Nanobody binding to a FAS1-like dehydratase domain

A single glutamate stands out on the surface considered here, the only acidic residue in a site rich in valines. The target is a FAS1-like dehydratase domain-containing protein from Roseovarius indicus, and the binder is a nanobody. All structures and binding outcomes below are computed predictions, and none is an experimental measurement.

Target sequence: MKVGDVLDRWEGVAEPGKVAEFERAVHRPEKSDVLPPTFLVVLGASFVERLVTEILPVDRTRVVHGEQSYQWLAEVRAGARLQAEAVLADMSEKAGRNGTLRFFTVEITWSSEGRPVCRDRSVVIERVPE

Starting nanobody: EVQLVESGGGLVQPGGSLRLSCAASGGLIFFSEIGWFRQAPGKEREFVAAIFWLLGDTAYADSVKGRFTISADNSKNTAYLQMNSLKPEDTAVYYCAKGLLGTPTDWGQGTLVTVSS

Here is the predicted structure of the unmutated complex.
């Protein structure tokens, strides 16, 4: 596995019913036409967690979250068709207190109708003991 | 597999405080909803508090608002429930849950909190 590799792809629809279930169960936003952004955040979070647990060459019991950022490029509505592509954007190591810290940067590009709508960047850290 | 381990329960007098911890491994709390639920003897499990750290979102049952605070430390992959001004009615087994899309998928084994006069 090397930097630039596509880790996985996903395609689906932001179904209004699933969106409503999420908003009620997790939080109670006072007002939200915000569903496209927050729904993508949650979809991205679940996608990254699956990559960490099933795809990245890491011990999942030794991984913690490092950094998170989003770049919003366009609005997305409920009912939109979505595509996602996750790429290993960077990989590095540093000496840590009790061994090695391995850093993995995952970048997800979310698209709708051929246009990028969000870039979602996650850094996760594996603590590898001596 | 995801493991959730609660700790910090115990016996406390009314008006006292406790802090519960939920240490997670095999899954990241940053990317999930983390909730606390409780079950008193003979009663159904009820919602207490939840956090989705990534969205900066918290929710509380009306019975605990102003007294309980949920938080998380992502570098330790651990969630917390600070419980202040405890009442006998808060006596229960407290469970940590990790889920997504409003559905808990992983549960801890629980920690007992007893508030006795």
């Amino acid at each position: 596995m090397k930097v630039g590799d596509v880790l996985d792809r996903w395609e689906g629809v932001a179904e209004p019913g699933k969106v409503a279930e999420f908003e009620r169960a997790v939080h109670r936003p006072e007002k939200s036409d915000v569903l496209p952004p927050t729904f993508l955040v949650v979809l991205g979070a679940s996608f990254v967690e699956r990559l960490v647990t099933e795809i990245l060459p890491v011990d999942r019991t030794r991984v913690v979250h490092g950094e998170q950022s989003y770049q919003w490029l366009a609005e997305v509505r409920a009912g939109a068709r979505l595509q996602a592509e996750a790429v290993l954007a960077d990989m590095s190591e540093k000496a840590g207190r009790n061994g090695t810290l391995r850093f993995f940067t995952v970048e997800i590009t979310w698209s709708s109708e051929g246009r990028p709508v969000c870039r979602d960047r996650s850094v996760v850290i594996e603590r590898v003991p001596e | 597999e995801v493991q959730l381990v609660e700790s910090g329960g115990g016996l406390v007098q009314p008006g006292g405080s406790l802090r519960l911890s939920c240490a997670a491994s095999g899954g990241l709390i940053f990317f999930s909803e983390i909730g606390w639920f409780r079950q008193a003897p003979g009663k159904e499990r009820e919602f207490v508090a939840a956090i989705f750290w990534l969205l900066g979102d918290t929710a509380y049952a009306d019975s605990v608002k102003g007294r309980f605070t949920i938080s998380a430390d992502n570098s330790k992959n651990t969630a917390y429930l600070q419980m202040n001004s405890l009442k006998p009615e808060d006596t229960a087994v407290y469970y940590c849950a990790k889920g997504l899309l409003g559905t808990p998928t992983d549960w801890g084994q629980g920690t007992l909190v007893t508030v006795s006069s």

Residues are numbered sequentially along each chain, without an antibody numbering scheme. The glutamate, E49, lies in a helical part of the target with V41, V42, A45 and V48, and strands contribute V63, V64, H65 and Q68. The nanobody lays CDR1 residues L28, F30 and F31 across these helical and strand surfaces, while F52, L54 and L55 of CDR2 cover the region around target V41 and V42. In CDR3, K98 forms a salt bridge with target E49. Each variant is compared with the working design, the best obtained up to that point.

1. S32→N + W53→S is predicted to improve binding. In CDR1, serine 32 only grazes target E49, whereas the longer asparagine hydrogen-bonds to it, although the salt bridge from binder K98 disappears. CDR2 position 53 has no stable target contact with either residue. The new hydrogen bond is a plausible source of the gain, but the substitutions are not tested separately. Both enter the working design.

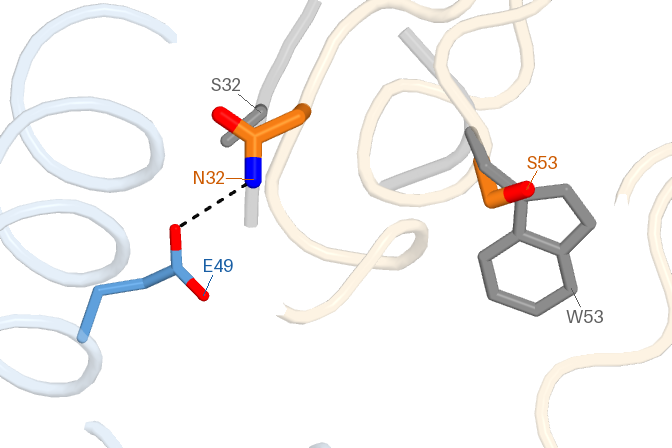
S32→N + W53→S near target E49, with old side chains in gray, new ones in orange and target residues in blue. The close-ups each come from a single predicted structure, whose polar contacts are dashed; the discussion ignores those that don't recur across predictions.

2. With G27→F + F52→E + L54→Y, the modelled interface deteriorates sharply. No reliable binding arrangement emerges, so new contacts cannot be assigned. In the working design, G27 of CDR1 lightly brushes target E49, and F52 and L54 rest on target V42 and V41, respectively. A carboxylate against valine is probably unfavorable, though either added ring could also crowd the interface.

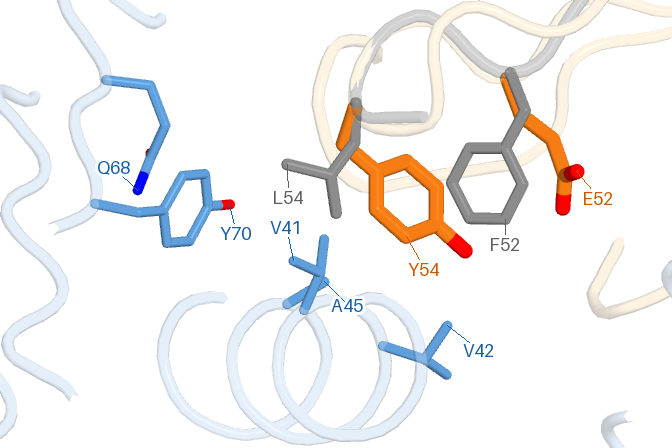
L54→Y and F52→E with target V41, V42, A45, Q68 and Y70.

3. Predicted affinity rises with S53→A + L54→V + D57→I, all in CDR2. Valine keeps the leucine's contact with target V41, position 53 still has no steady partner, and I57 gives up the aspartate's faint contact with target V26. These contacts do not explain the gain, which might reflect the conformation of the loop or the removal of a charge near a nonpolar surface. All three substitutions are carried forward.

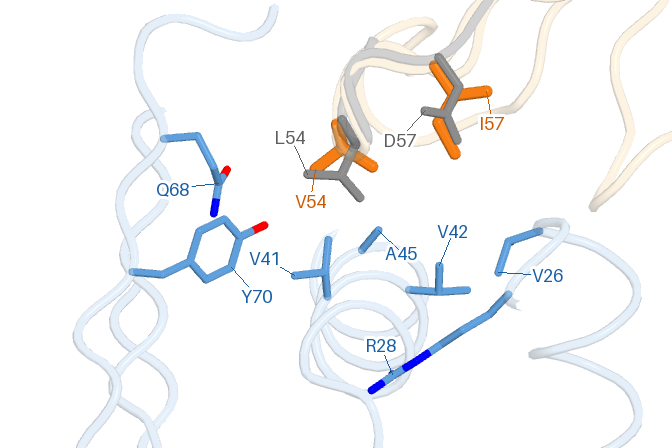
L54→V and D57→I with target residues including V26, V41 and V42.

4. F31→D + L101→G is predicted to be strongly deleterious, and the model cannot place the nanobody with confidence. F31 ordinarily sits among target A45, V48, E49, H65 and Q68, while L101 of CDR3 lies against target F22 and A25. The pair removes hydrophobic bulk from both places and puts a negative charge near the target's glutamate. Either effect could be responsible.

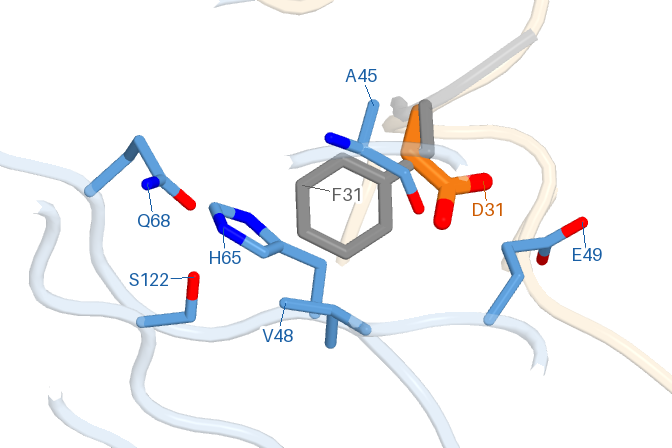
F31→D laid onto the earlier design's pose, with target A45, V48, E49, H65 and Q68.

5. K98→D alone is predicted to diminish binding greatly. Neither lysine nor aspartate holds a steady target contact at this CDR3 position, so direct contacts offer no explanation. Because the lysine pairs with target E49 in the starting design, repulsion between nearby acids is a reasonable inference. A change in the shape of CDR3 is also possible.

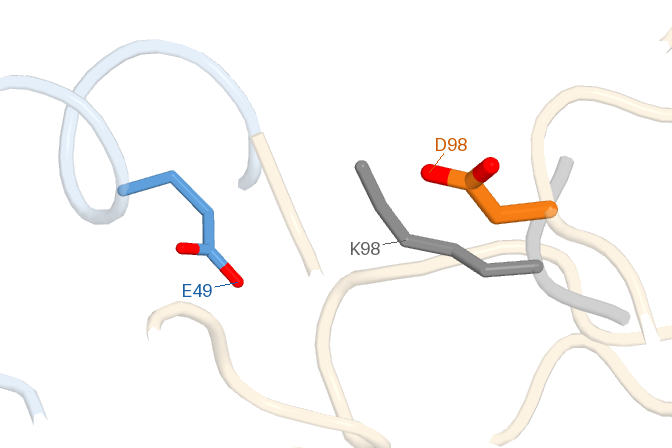
K98→D shown with target E49.

6. For G26→T + F30→M + F31→L, predicted affinity falls steeply. The working design has a backbone hydrogen bond from G26 to target R60, F30 against target H65 and Q68, and F31 between the helical and strand residues. The variant yields no dependable pose. Methionine and leucine remain hydrophobic but lack flat rings, which suggests that shape matters in CDR1, although the threonine may contribute.

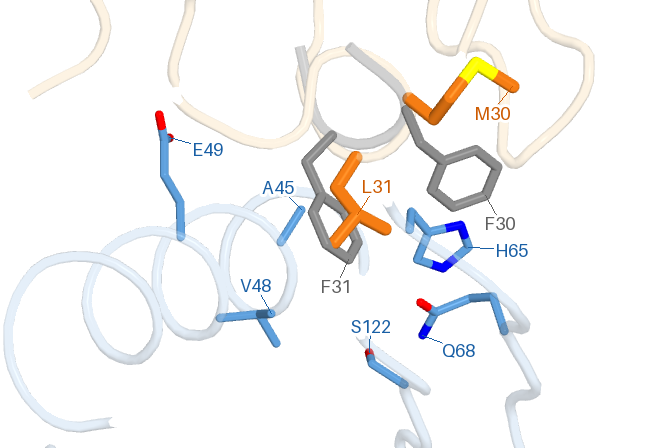
F31→L and F30→M with target A45, V48, H65 and Q68.

7. L28→I + F31→L + N32→R is predicted to impair binding severely, leaving the nanobody's position uncertain. L28 normally contacts target V63 and V64 while its backbone hydrogen-bonds to target E49, and a side chain branched closer to the backbone might disturb this fit. Arginine could in principle pair with E49 but is much longer than the asparagine bonded there. The F31 ring is also missing, so no single cause can be identified.

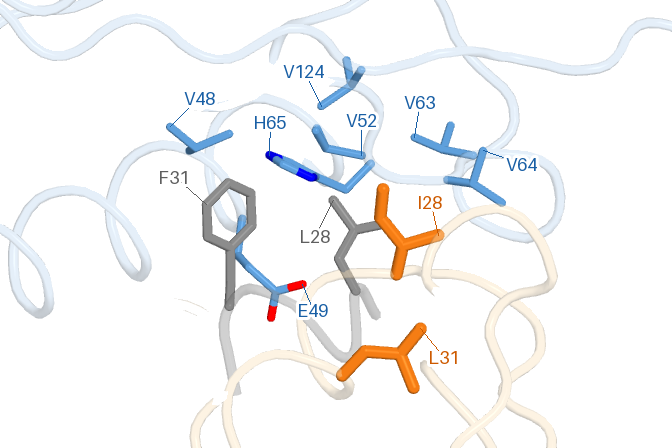
L28→I and F31→L laid onto the earlier design's pose, with target V48, E49, V63, V64 and H65.

8. The modelled interface deteriorates markedly under F31→L + N32→R + L101→Y, with no credible pose to inspect. Tyrosine would bring a larger, partly polar side chain to the spot where L101 meets target F22 and A25. Its effect is obscured by the two CDR1 substitutions, shared with variant 7, which alter the residues beside target E49.

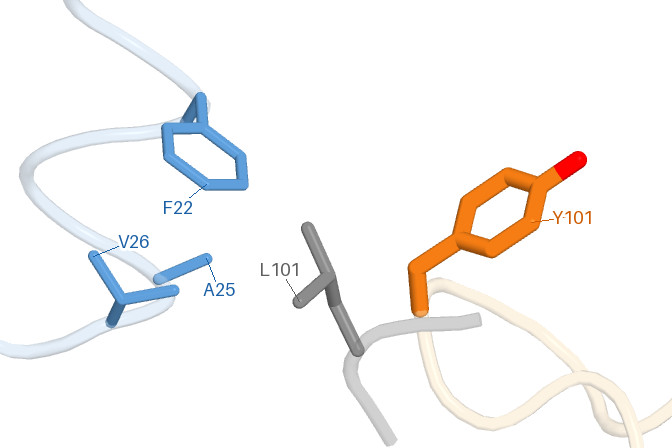
L101→Y laid onto the earlier design's pose, with target F22, A25 and V26.

9. F30→L + F31→L + L100→V is predicted to be highly deleterious. The complex is too uncertain for its contacts to be read. L100 of CDR3 has no persistent target contact in the working design, whereas both phenylalanines press against target H65 and Q68, so loss of the rings is the likelier cause. F31→L is common to variants 6 to 9, though never tested alone.

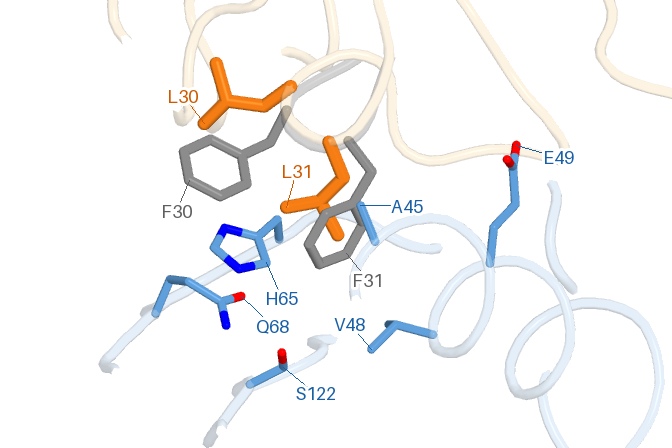
F31→L and F30→L with target A45, V48, H65 and Q68.

10. N32→H causes a large fall in predicted affinity. Histidine preserves the hydrogen bond to target E49 and also packs against that residue, but the neighboring binder F31 loses contact with target E49 and Q68. The bulkier side chain apparently shifts the phenylalanine. Keeping a hydrogen bond evidently need not preserve the fit around it.

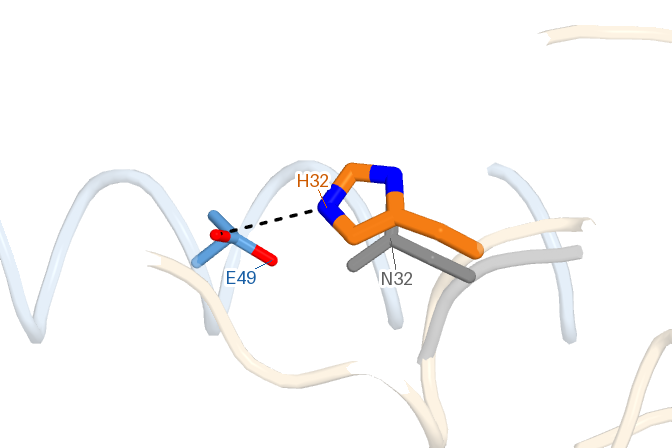
N32→H beside target E49.

11. F52→Y is predicted to impair binding. Tyrosine rests on target V42 as phenylalanine does, and binder I57 gains a contact with target V26, so the contacts do not account for the decline. One possibility is that the hydroxyl is partly shielded from water without finding a hydrogen-bond partner.

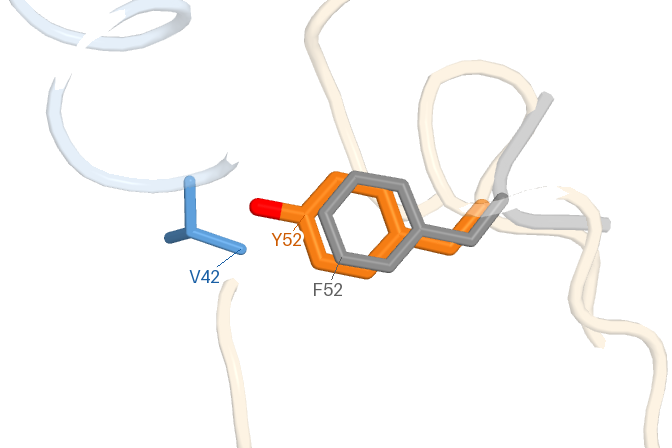
F52→Y beside target V42.

12. With F31→Y, the modelled interface deteriorates. The ring still lies against target A45, V48 and H65, and it now hydrogen-bonds to target Q68 and S122, but its packing against E49 and Q68 is lost. The new bonds may fail to repay the cost of burying a hydroxyl and adjusting the ring. Even this close analogue is less favored than phenylalanine.

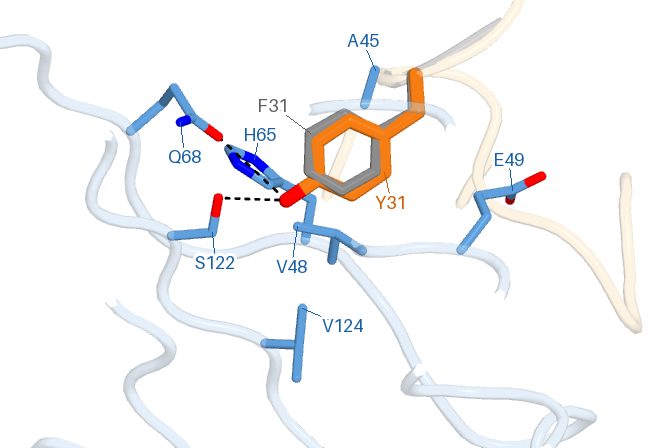
F31→Y with target A45, V48, H65, Q68 and S122.

13. G26→R + L55→R is predicted to diminish binding drastically, and no trustworthy pose is obtained. L55 normally nestles against target T38, V41 and V42, a largely nonpolar patch that offers little to a charged group. Position 26, whose backbone bonds to target R60, would bring one arginine close to another. Both substitutions are plausible liabilities.

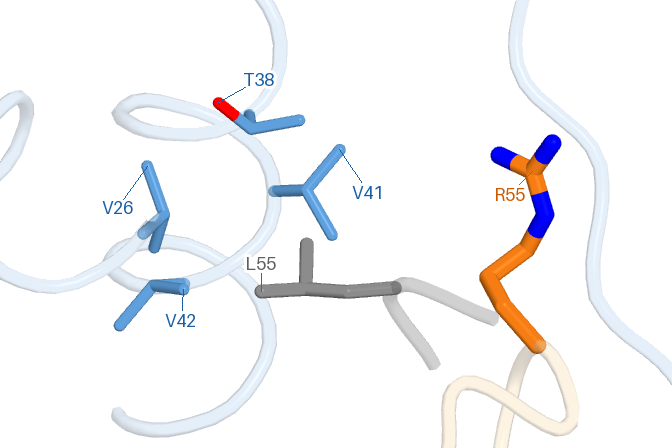
L55→R laid onto the earlier design's pose, with target V26, T38, V41 and V42.

14. Predicted affinity falls far below that of the working design with N32→Y + L101→W. Tyrosine hydrogen-bonds to target E49 and packs against it, much as histidine does in variant 10. Tryptophan keeps the leucine's contact with target F22 but exchanges A25 for F39 and V42. The resemblance to variant 10 suggests that a ring suits position 32 poorly, although the tryptophan may share responsibility.

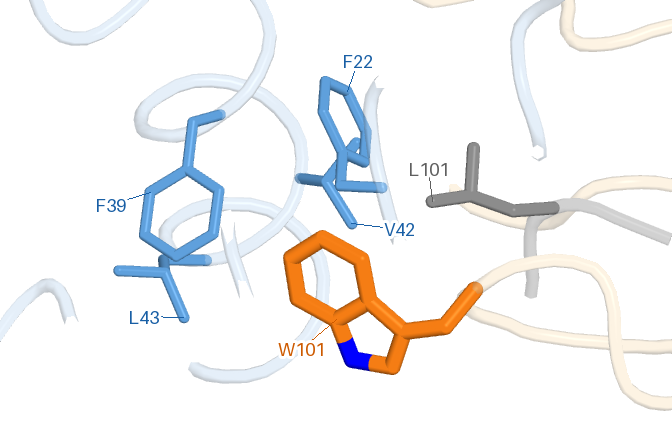
L101→W with target F22, F39, V42 and L43, the old binder laid onto the new pose.

15. G26→L is predicted to boost binding. The glycine's backbone hydrogen bond to target R60 gives way to side-chain packing against the same residue. Arginine has a nonpolar stretch beneath its charged tip, and leucine probably covers it. The threonine and arginine tried here earlier are more polar, but were accompanied by other substitutions. L26 joins the working design.

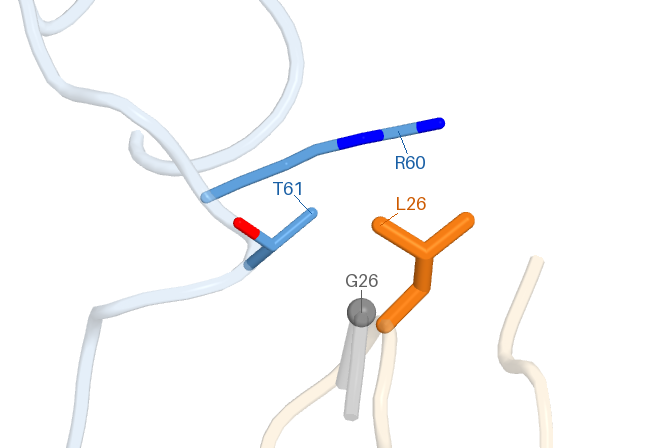
G26→L beside target R60 and T61.

16. L28→H + F31→Y + V54→Y is predicted to be very deleterious, and the binding mode becomes indeterminate. Histidine would place a polar ring where L28 packs against target E49, V63 and V64, and tyrosine would greatly enlarge the CDR2 residue resting on target V41. F31→Y is already unfavorable alone in variant 12, and the other substitutions probably compound it.

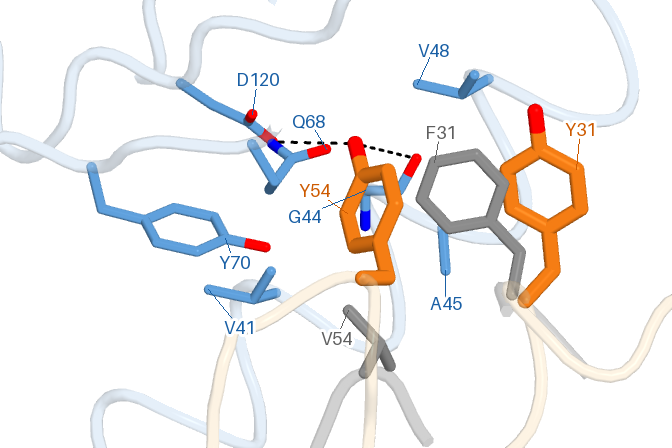
F31→Y and V54→Y with target V41, A45, V48, Q68 and Y70.

17. Under L26→F + F52→L, predicted affinity falls. F26 retains the contact with target R60 and extends to T61, but L52 no longer holds the contact with target V42 that the ring provides. The loss in CDR2 may outweigh any benefit in CDR1, although the effect of F26 alone is unknown.

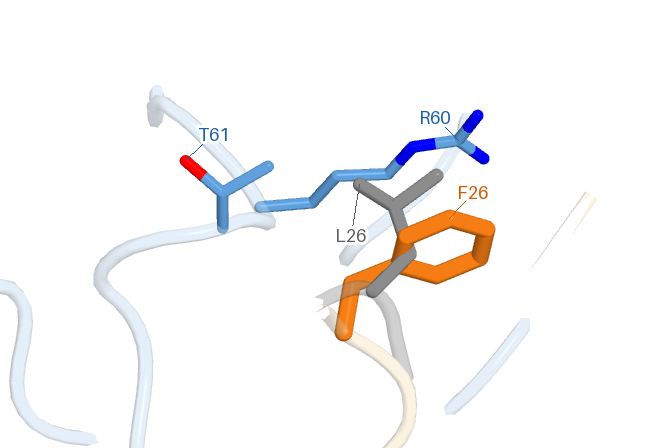
L26→F beside target R60 and T61.

The best design overall is variant 15, which differs from the start by G26→L + S32→N + W53→A + L54→V + D57→I. Its interface is modelled with confidence, and its predicted binding is far better than that of the starting nanobody.

Final nanobody: EVQLVESGGGLVQPGGSLRLSCAASLGLIFFNEIGWFRQAPGKEREFVAAIFAVLGITAYADSVKGRFTISADNSKNTAYLQMNSLKPEDTAVYYCAKGLLGTPTDWGQGTLVTVSS

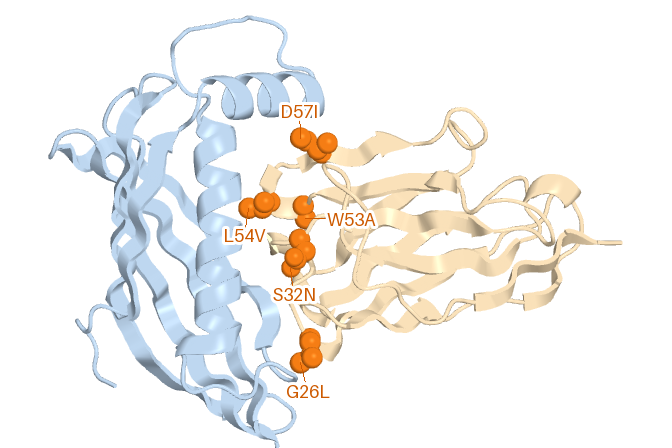
The final complex, with the target in pale blue, the binder in pale orange and side chains that differ from the start as orange spheres.

The predictions favor a mainly hydrophobic, closely fitted interface led by CDR1. Binder position 31 calls for phenylalanine against target A45, V48, H65 and Q68, with F30 alongside on H65 and Q68. L28 covers target V63 and V64 and engages E49 through both backbone and side chain, while leucine at 26 suits target R60. At position 32, compact asparagine is preferred to the larger residues tried, although its hydrogen bond to E49 is not a steady feature of the final model.

In CDR2, the favored arrangement has F52 on target V42, a modest aliphatic residue at 54 on V41, and L55 across T38, V41 and V42. Binder L101 on target A25 and a backbone hydrogen bond from framework S75 to target R127 complete the interface, and lysine is preferred to aspartate at binder position 98 despite lacking a stable contact. The predictions most clearly disfavor that aspartate, histidine at 32, and an added hydroxyl on ring 31 or 52. Combined substitutions also argue, less directly, against removing the phenylalanine rings or placing charges on the target's valine patch.